# Mutations at the interface between a nanobody and a fungal ACB domain

Target, an ACB domain-containing protein from Agaricomycetes (possibly one domain of it): MASHELIDAQFDRAVEIVQSLPKTGPIQTDYEEKLQMYSLYKQATVGNVKSPRPGIWDMLGRAKWDAWAKHKDLESYEAKWLYVEALLKVH

Starting nanobody (VHH): EVQLVESGGGVVQPGGSLRLSCVASRISSRDNYRAWYRQTPGNQRDWLATITYDGSSIYADSVKGRFTVSRDNAKNTVYLQMNSLRPEDTALYYCRDVNYDYWGQGTLVTVSS

Computed backbone of the complex, before any changes:
């Protein structure tokens, strides 16, 4: 049974791995998974989105906002767990 | 659009068991996570458990050891087995498609003697 401490440690390690990945990787093929990972990270570390949805001129920002908003009310360690699960699936 | 339908709620005595079902109208993608929540009067919805497509699961501390989430992907169904029920488990129980933020209408569980 995973504890909050174990999940926190796994999340911290997963974030380190993701942050160490080359930025020139296959972004096009992983776009939706990158967006999912972004949204889980924000929900885990910040909580529910509070900023207004970006204007139509910022399509990437709107996509990020929409993804984050769909994860409203996920518990912090639930979001951390899902982040780790998503990373394991990709790699 | 996915529609989620919960069923299996009812009245049960303390210490009893119930199994809830959540049927999705369409086959979910492999990235689709399903979660159970409950809501008591005067409170926000409480998260209970989340299950991945591949069957990995995580539980809120309040239900760990008493509730088990499982899924049958062939039937587009997720189950919540609830054991050792207590009066404080009385609530409206919701199923959520986490990836798309779809919710069912809920199924009522009442635990009373």
């Amino acid at each position: 049974m995973a504890s909050h401490e174990l999940i926190d440690a796994q999340f911290d390690r997963a974030v380190e791995i993701v942050q160490s990945l080359p930025k020139t990787g296959p972004i096009q093929t992983d776009y939706e998974e990158k967006l999912q990972m972004y949204s889980l990270y924000k929900q885990a570390t910040v909580g529910n989105v509070k900023s207004p949805r970006p204007g139509i001129w910022d399509m990437l920002g709107r996509a990020k906002w929409d993804a984050w908003a769909k994860h409203k009310d996920l518990e912090s360690y639930e979001a951390k767990w899902l982040y780790v699960e998503a990373l394991l699936k990709v790699h | 659009e996915v529609q989620l339908v919960e069923s299996g709620g009812g009245v049960v005595q303390p210490g009893g068991s119930l199994r809830l079902s959540c049927v999705a109208s369409r086959i979910s993608s492999r990235d689709n996570y399903r979660a159970w929540y409950r809501q008591t009067p005067g409170n926000q919805r409480d998260w209970l458990a989340t299950i991945t497509y591949d069957g990995s699961s995580i539980y809120a501390d309040s239900v760990k050891g008493r509730f088990t989430v499982s899924r049958d992907n062939a039937k587009n169904t997720v189950y919540l087995q609830m054991n050792s029920l207590r009066p404080e488990d009385t609530a409206l129980y919701y199923c959520r498609d986490v990836n798309y933020d779809y919710w069912g209408q809920g199924t009522l569980v009442t635990v009373s003697s």

The site comprised the target's helical residues Tyr77, Glu78, Trp81, Leu82, Glu85 and Lys89, the stretch from Lys70 to Glu75, Gln36 and the N-terminal helix. Initially, the binder's CDR2 and framework Trp47 lay against target Tyr77, Glu78 and Trp81, CDR1 reached Gln36, Leu82 and Lys89, and CDR3 met Lys70, Lys72 and Leu74.

All structures and binding outcomes here came from computation, not experiment. Residues are numbered sequentially along each chain, without an antibody scheme. Each round mutated the parent sequence, meaning the best design up to that point.

## The CDR contacts around the site

In round 1, the D31Y/D101E variant ranked about level with the parent sequence for predicted binding and was not retained. Binder Tyr31 traded a salt bridge with target Lys89 for packing on Gln36. Binder Glu101 moved from target Lys70 to a salt bridge with Lys72, but approached the like-charged Asp73. These gains and losses may have cancelled.

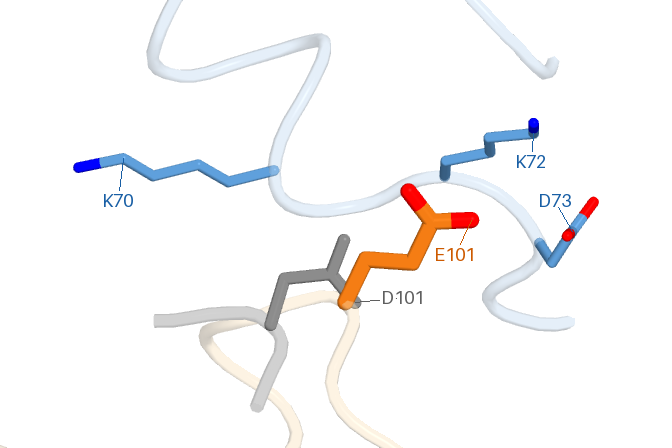
D101E beside target Lys70, Lys72 and Asp73, with the old side chain gray, the new one orange and target residues blue. Dashes in these pictures mark polar contacts in a single prediction; the discussion ignores those that don't recur across predictions.

The Y33K/S56N variant of round 2 was expected to bind more weakly than the parent sequence, and no reliable pose emerged. Binder Tyr33 had hydrogen-bonded to target Gln36 and packed on Leu82, while Ser56 had rested on target Trp81. Lysine's flexible chain may have replaced the ring poorly.

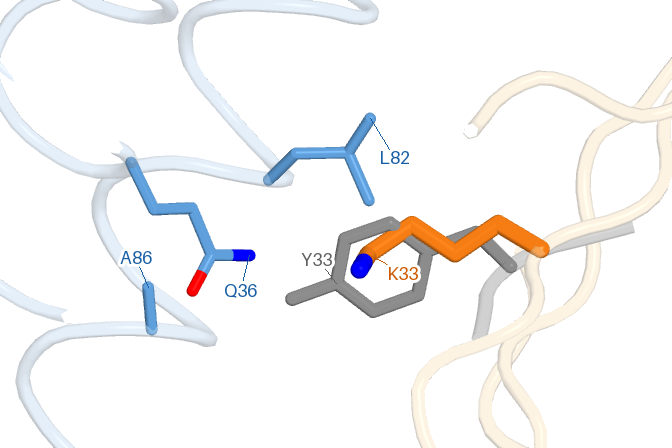
Y33K with target Gln36, Leu82 and Ala86.

In round 3, the binder bearing T50Q, T52A, S57P and V98T greatly underperformed the parent sequence in the predictions and could not be placed with confidence. Binder Thr50 had hydrogen-bonded to target Glu78, Thr52 had packed on Trp81, and Val98 on Leu74. Lengthening the first, trimming the second or making the third polar could each have been costly.

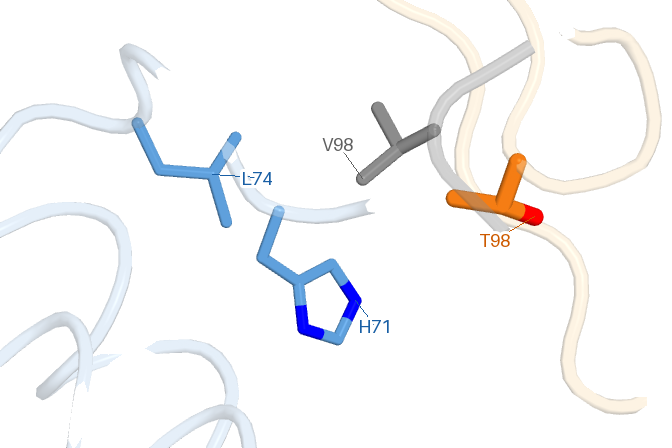
V98T, superposed on the parent pose, with target His71 and Leu74.

## CDR2 on Trp81 and CDR1 on Leu82

With S56P and D101N in round 4, the modelled hold on the target tightened, and this variant became the parent sequence. Binder positions 56 and 101 still packed on target Trp81 and Lys70, respectively. Removing a negative charge near target Asp73 may have helped, although the unchanged contacts offered no explanation.

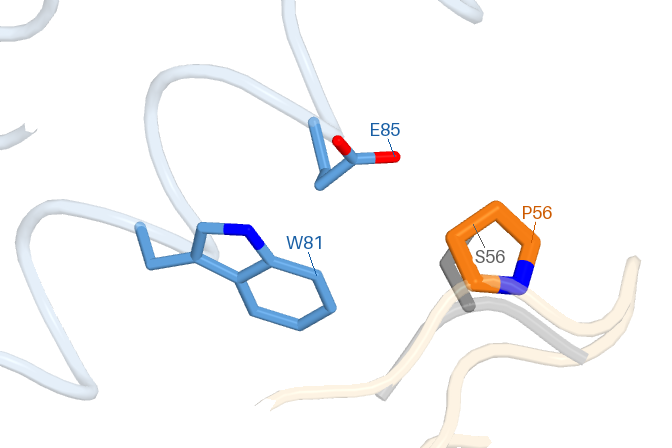
S56P with target Trp81 and Glu85.

The Y33H/I58Y variant of round 5 was computed to bind far less strongly than the parent sequence, with no dependable pose. Binder Tyr33 had packed on target Leu82, and Ile58 on Tyr77 and Trp81. A bulky tyrosine may not have fitted against those two rings, or histidine may have covered the leucine poorly.

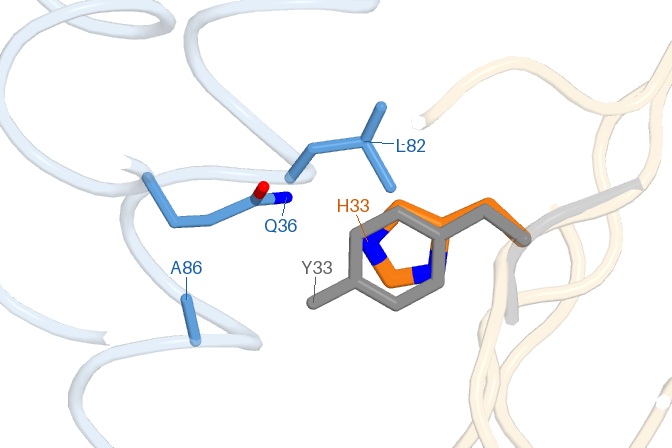
Y33H, superposed on the parent pose, with target Gln36, Leu82 and Ala86.

Introducing R34M and P56S in round 6 gave a stronger predicted binder, which became the parent sequence. Binder position 34 made no steady target contact as either residue, and the restored Ser56 still packed on target Trp81, so proline was evidently dispensable. Elsewhere, binder Thr50 gained packing on target Trp81, and Asp61 a hydrogen bond to His4.

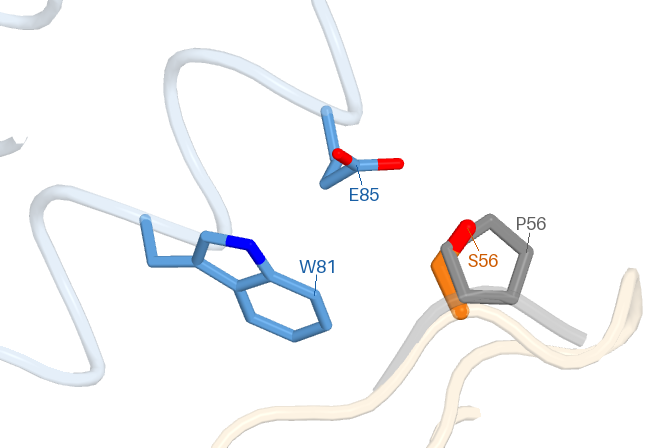
P56S with target Trp81 and Glu85.

In round 7, the S28F/R30S/Y33R/T52V variant ranked above the parent sequence for predicted binding and replaced it. Binder Arg33 kept the packing on target Leu82 and added a hydrogen bond to Gln36, as befits a long side chain with a polar tip. Binder Ser30 gained a backbone hydrogen bond to target Lys89, and Asn99 bonded to Gln36. Val52 kept a nonpolar contact with target Trp81 but left Glu85, while Phe28 made no steady contact. No single mutation could be credited.

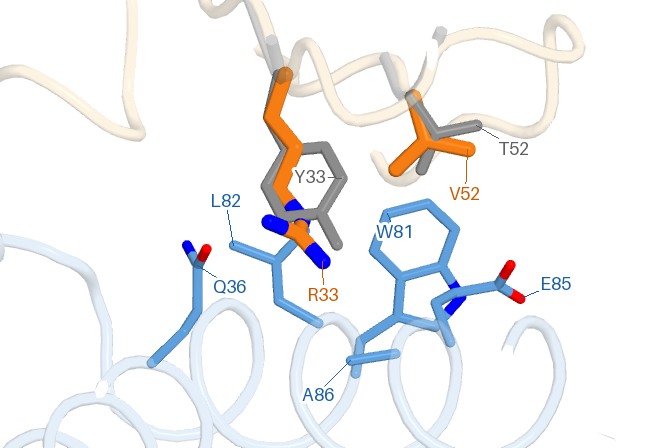
Y33R and T52V with target Gln36, Trp81, Leu82, Glu85 and Ala86.

The S30E/N101D variant of round 8 was expected to bind on a par with the parent sequence, which was kept. Binder Glu30 lost the backbone hydrogen bond and only grazed target Lys89, while Asp101 packed on Lys70 as asparagine had. This weakened the case that charge at position 101 mattered much.

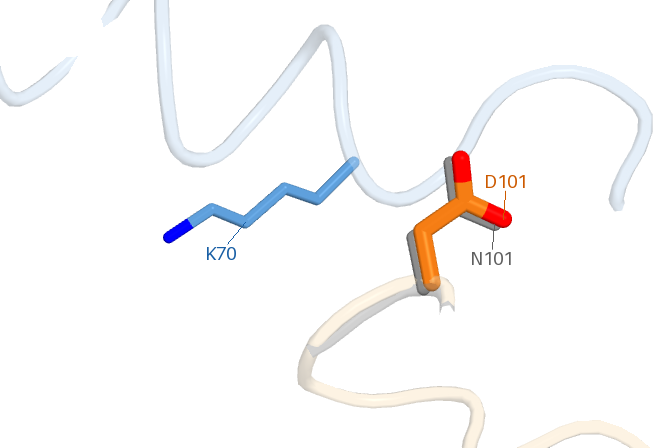
N101D with target Lys70.

In round 9, the binder bearing R33K and S57D underperformed the parent sequence in the predictions. Binder Lys33 still packed on target Leu82, but neither it nor Asn99 bonded to Gln36. Position 57 remained marginal to target Trp81. Positive charge alone seemed not to replace arginine's broad guanidinium group, though the added aspartate may also have contributed.

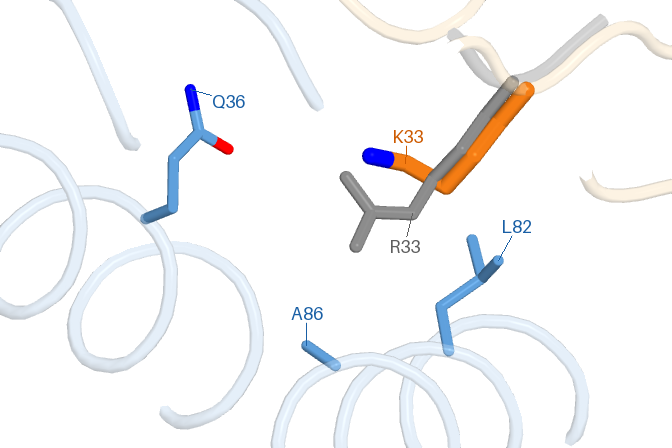
R33K with target Gln36, Leu82 and Ala86.

## Arg96 and the target backbone

With T50H and R96E in round 10, the predicted hold loosened greatly and the pose became uncertain. Binder Arg96 had hydrogen-bonded to the backbone of target Lys70 and Lys72, and Thr50 to Glu78. Glutamate cannot donate hydrogen bonds to backbone carbonyls, and histidine may have crowded Glu78.

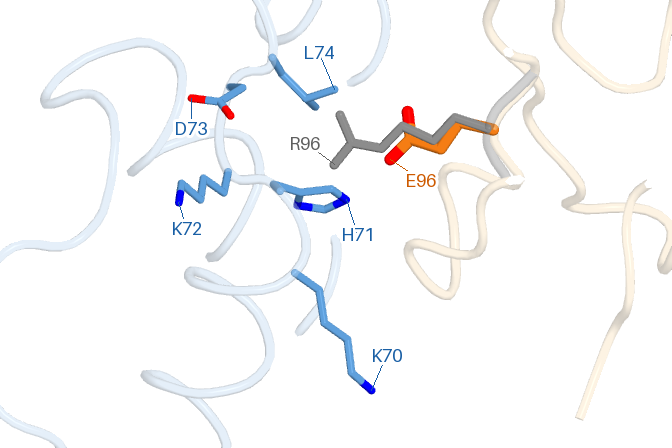
R96E, superposed on the parent pose, with target Lys70 through Leu74.

The Y53F/R96F variant of round 11 was computed to bind far less strongly than the parent sequence and lacked a trustworthy pose. Binder Tyr53 had made no steady target contact, so the loss of Arg96's backbone bonds was the likelier cause.

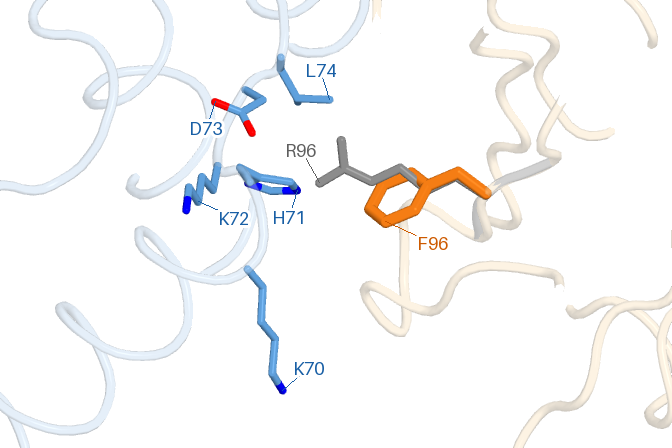
R96F, superposed on the parent pose, with target Lys70 through Leu74.

## The aromatic patch and the Lys89 edge

Introducing R33I, A35Y, S56Y and I58V in round 12 gave a much weaker predicted binder that could not be placed reliably. Binder position 33 lost its polar tip for target Gln36, and position 58 was shortened against Tyr77 and Trp81. The tyrosines replaced small residues beside target Glu78 and Trp81, possibly causing crowding.

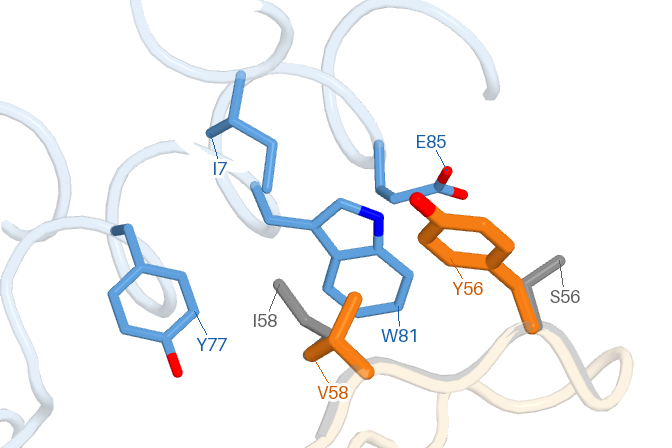
I58V and S56Y, superposed on the parent pose, with target Ile7, Tyr77, Trp81 and Glu85.

In round 13, the S30A/S57P/I58T/N101D variant ranked far below the parent sequence for predicted binding, without a credible pose. Because N101D had been tolerated in round 8, as had the loss of Ser30, suspicion fell on CDR2. Binder Thr58 offered target Tyr77 and Trp81 less nonpolar surface, and Pro57 may have distorted the backbone.

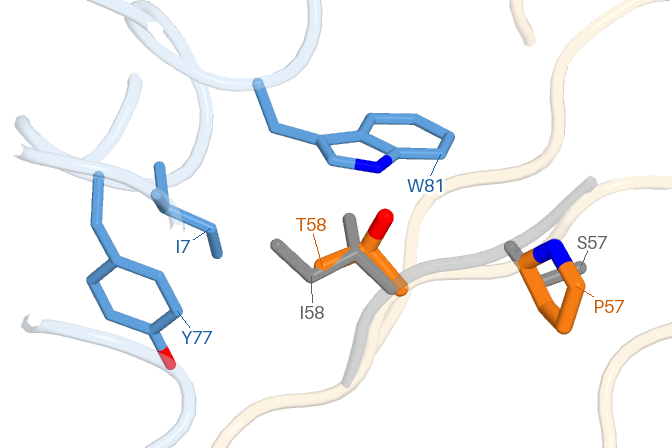
I58T and S57P, superposed on the parent pose, with target Ile7, Tyr77 and Trp81.

The Y53D/I58P variant of round 14 was expected to bind more weakly than the parent sequence. Binder Pro58 kept target Trp81 but lost Tyr77, and Ser30 lost its bond to Lys89. Binder Asp53 formed a salt bridge with target Lys89 but lay near the like-charged Glu85, which Arg33 now paired with. The new salt bridges apparently did not compensate.

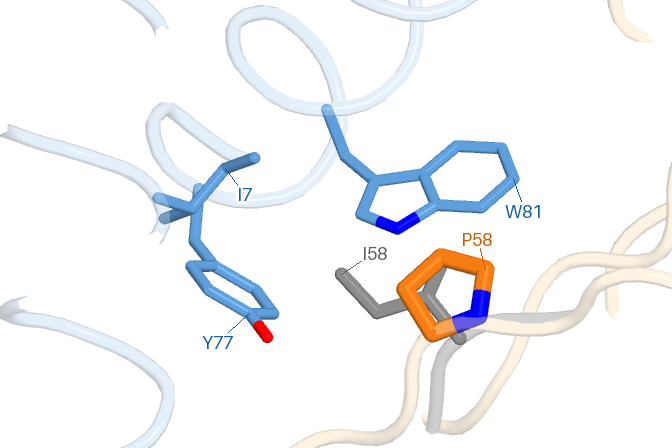
I58P with target Ile7, Tyr77 and Trp81.

## The Lys70 to Leu74 stretch and the neighbouring aromatics

In round 15, the binder bearing S30L and R96F greatly underperformed the parent sequence in the predictions, and its placement was unresolved. Binder Ser30's bond to target Lys89 had appeared expendable in round 8, which again implicated phenylalanine's inability to hydrogen-bond to the target backbone.

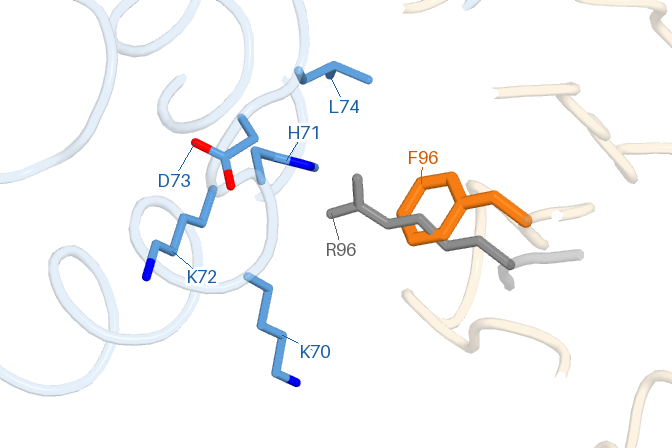
R96F with target Lys70 through Leu74.

With Y59F and V98I in round 16, the modelled hold tightened, and this variant became the parent sequence. Binder Ile98 packed on target Leu74 as valine had, and its extra carbon may have improved the nonpolar fit. Phe59, like tyrosine, only brushed target Tyr77. The gain came despite the loss of binder Ser30's bond to Lys89 and Asn99's to Gln36.

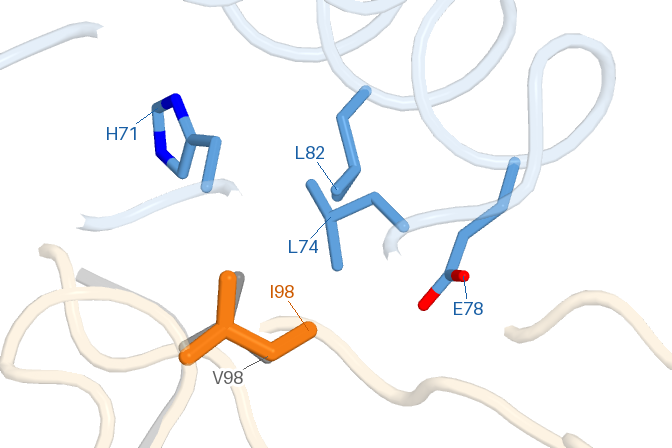
V98I with target His71, Leu74, Glu78 and Leu82.

The D31E/S57F/I58V/F59Y variant of round 17 was computed to bind less strongly than the parent sequence. Binder Ile58 had packed on target Ile7, Tyr77 and Trp81, whereas valine reached only Trp81, and binder Trp47 also lost Tyr77. The other mutated residues made only glancing contacts, so reduced packing was the most plausible cause.

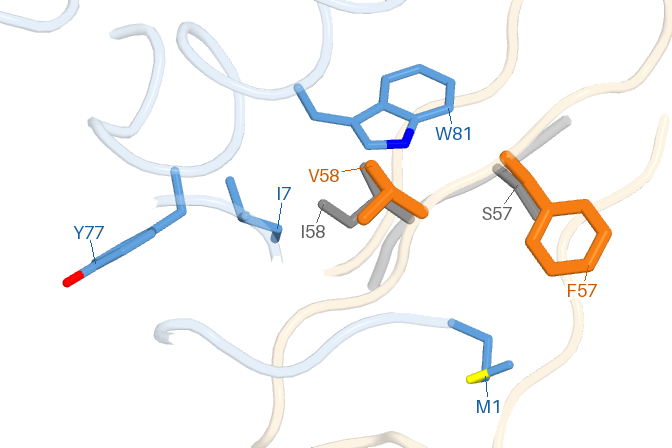
I58V and S57F with target Met1, Ile7, Tyr77 and Trp81.

Introducing S56V and N101Y in round 18 gave a much weaker predicted binder. Binder Val56 still packed on target Trp81, while Tyr101 left Lys70 to pack on Lys72 and Asp73 and hydrogen-bond to the latter. Despite other new contacts, binder Ile58 lost target Tyr77 and Asp61 lost His4, suggesting that the larger residues had shifted the binder unfavourably.

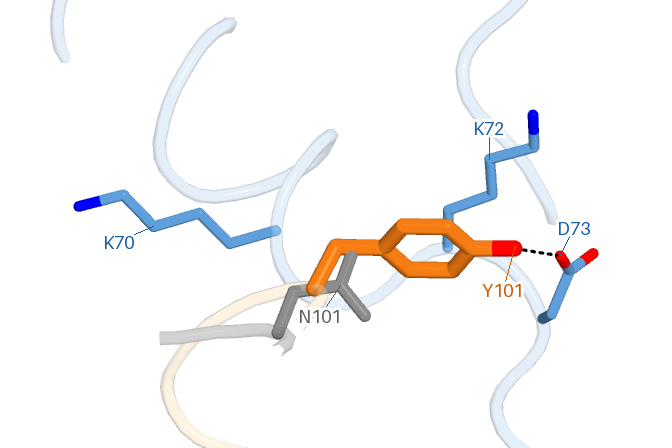
N101Y with target Lys70, Lys72 and Asp73.

In round 19, the S56R/S57R/I58N/R96G variant ranked far below the parent sequence for predicted binding and had no well-defined pose. It removed both binder Ile58's nonpolar side chain and Arg96's hydrogen-bond donors, and placed bulky charges beside target Trp81. Any of these might have sufficed.

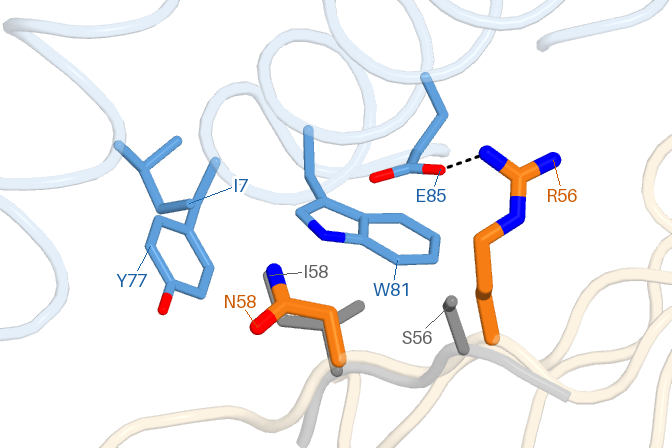
I58N and S56R, superposed on the parent pose, with target Ile7, Tyr77, Trp81 and Glu85.

## The resulting interface

The best design came from round 16 and carried S28F, R30S, Y33R, R34M, T52V, Y59F, V98I and D101N. It had a confidently modelled interface and far stronger predicted binding than the starting nanobody.

Final sequence: EVQLVESGGGVVQPGGSLRLSCVASRIFSSDNRMAWYRQTPGNQRDWLATIVYDGSSIFADSVKGRFTVSRDNAKNTVYLQMNSLRPEDTALYYCRDINYNYWGQGTLVTVSS

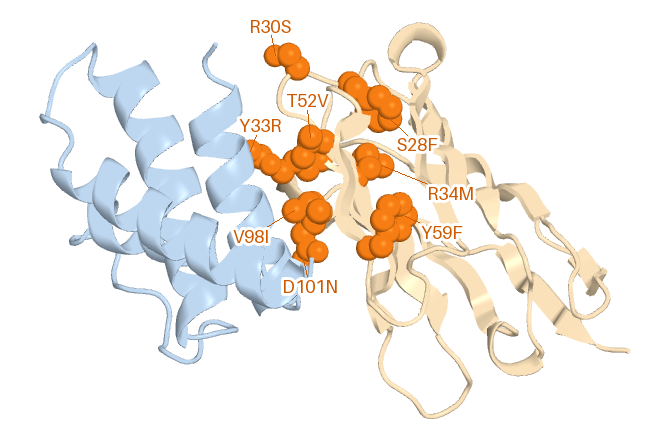
The final complex, with the target pale blue, the binder pale orange and side chains that differ from the start as orange spheres.

The predictions favored a nonpolar centre bordered by hydrogen bonds, although mutations were always tested in combination. Binder Ile58 covered target Ile7, Tyr77 and Trp81, supported by Val52 and a small residue at position 56. Binder Trp47 packed on target Glu75, Tyr77 and Glu78 and, like Thr50, hydrogen-bonded to Glu78. Binder Arg96 bonded to the backbone of target Lys70 and Lys72. Isoleucine at position 98 suited target Leu74, arginine or tyrosine at 33 suited Leu82, and asparagine or aspartate at 101 suited Lys70. Framework Asp61 and Lys64 added bonds to target His4 and Ser3.

Every variant that replaced Ile58 or Arg96, or enlarged Thr50, was predicted to bind worse, as were those with lysine, histidine or isoleucine at 33, proline at 57, or tyrosine at 56 or 101. The models thus favored preserving the packing on target Tyr77 and Trp81 and the bonds from Arg96 over adding salt bridges at the rim.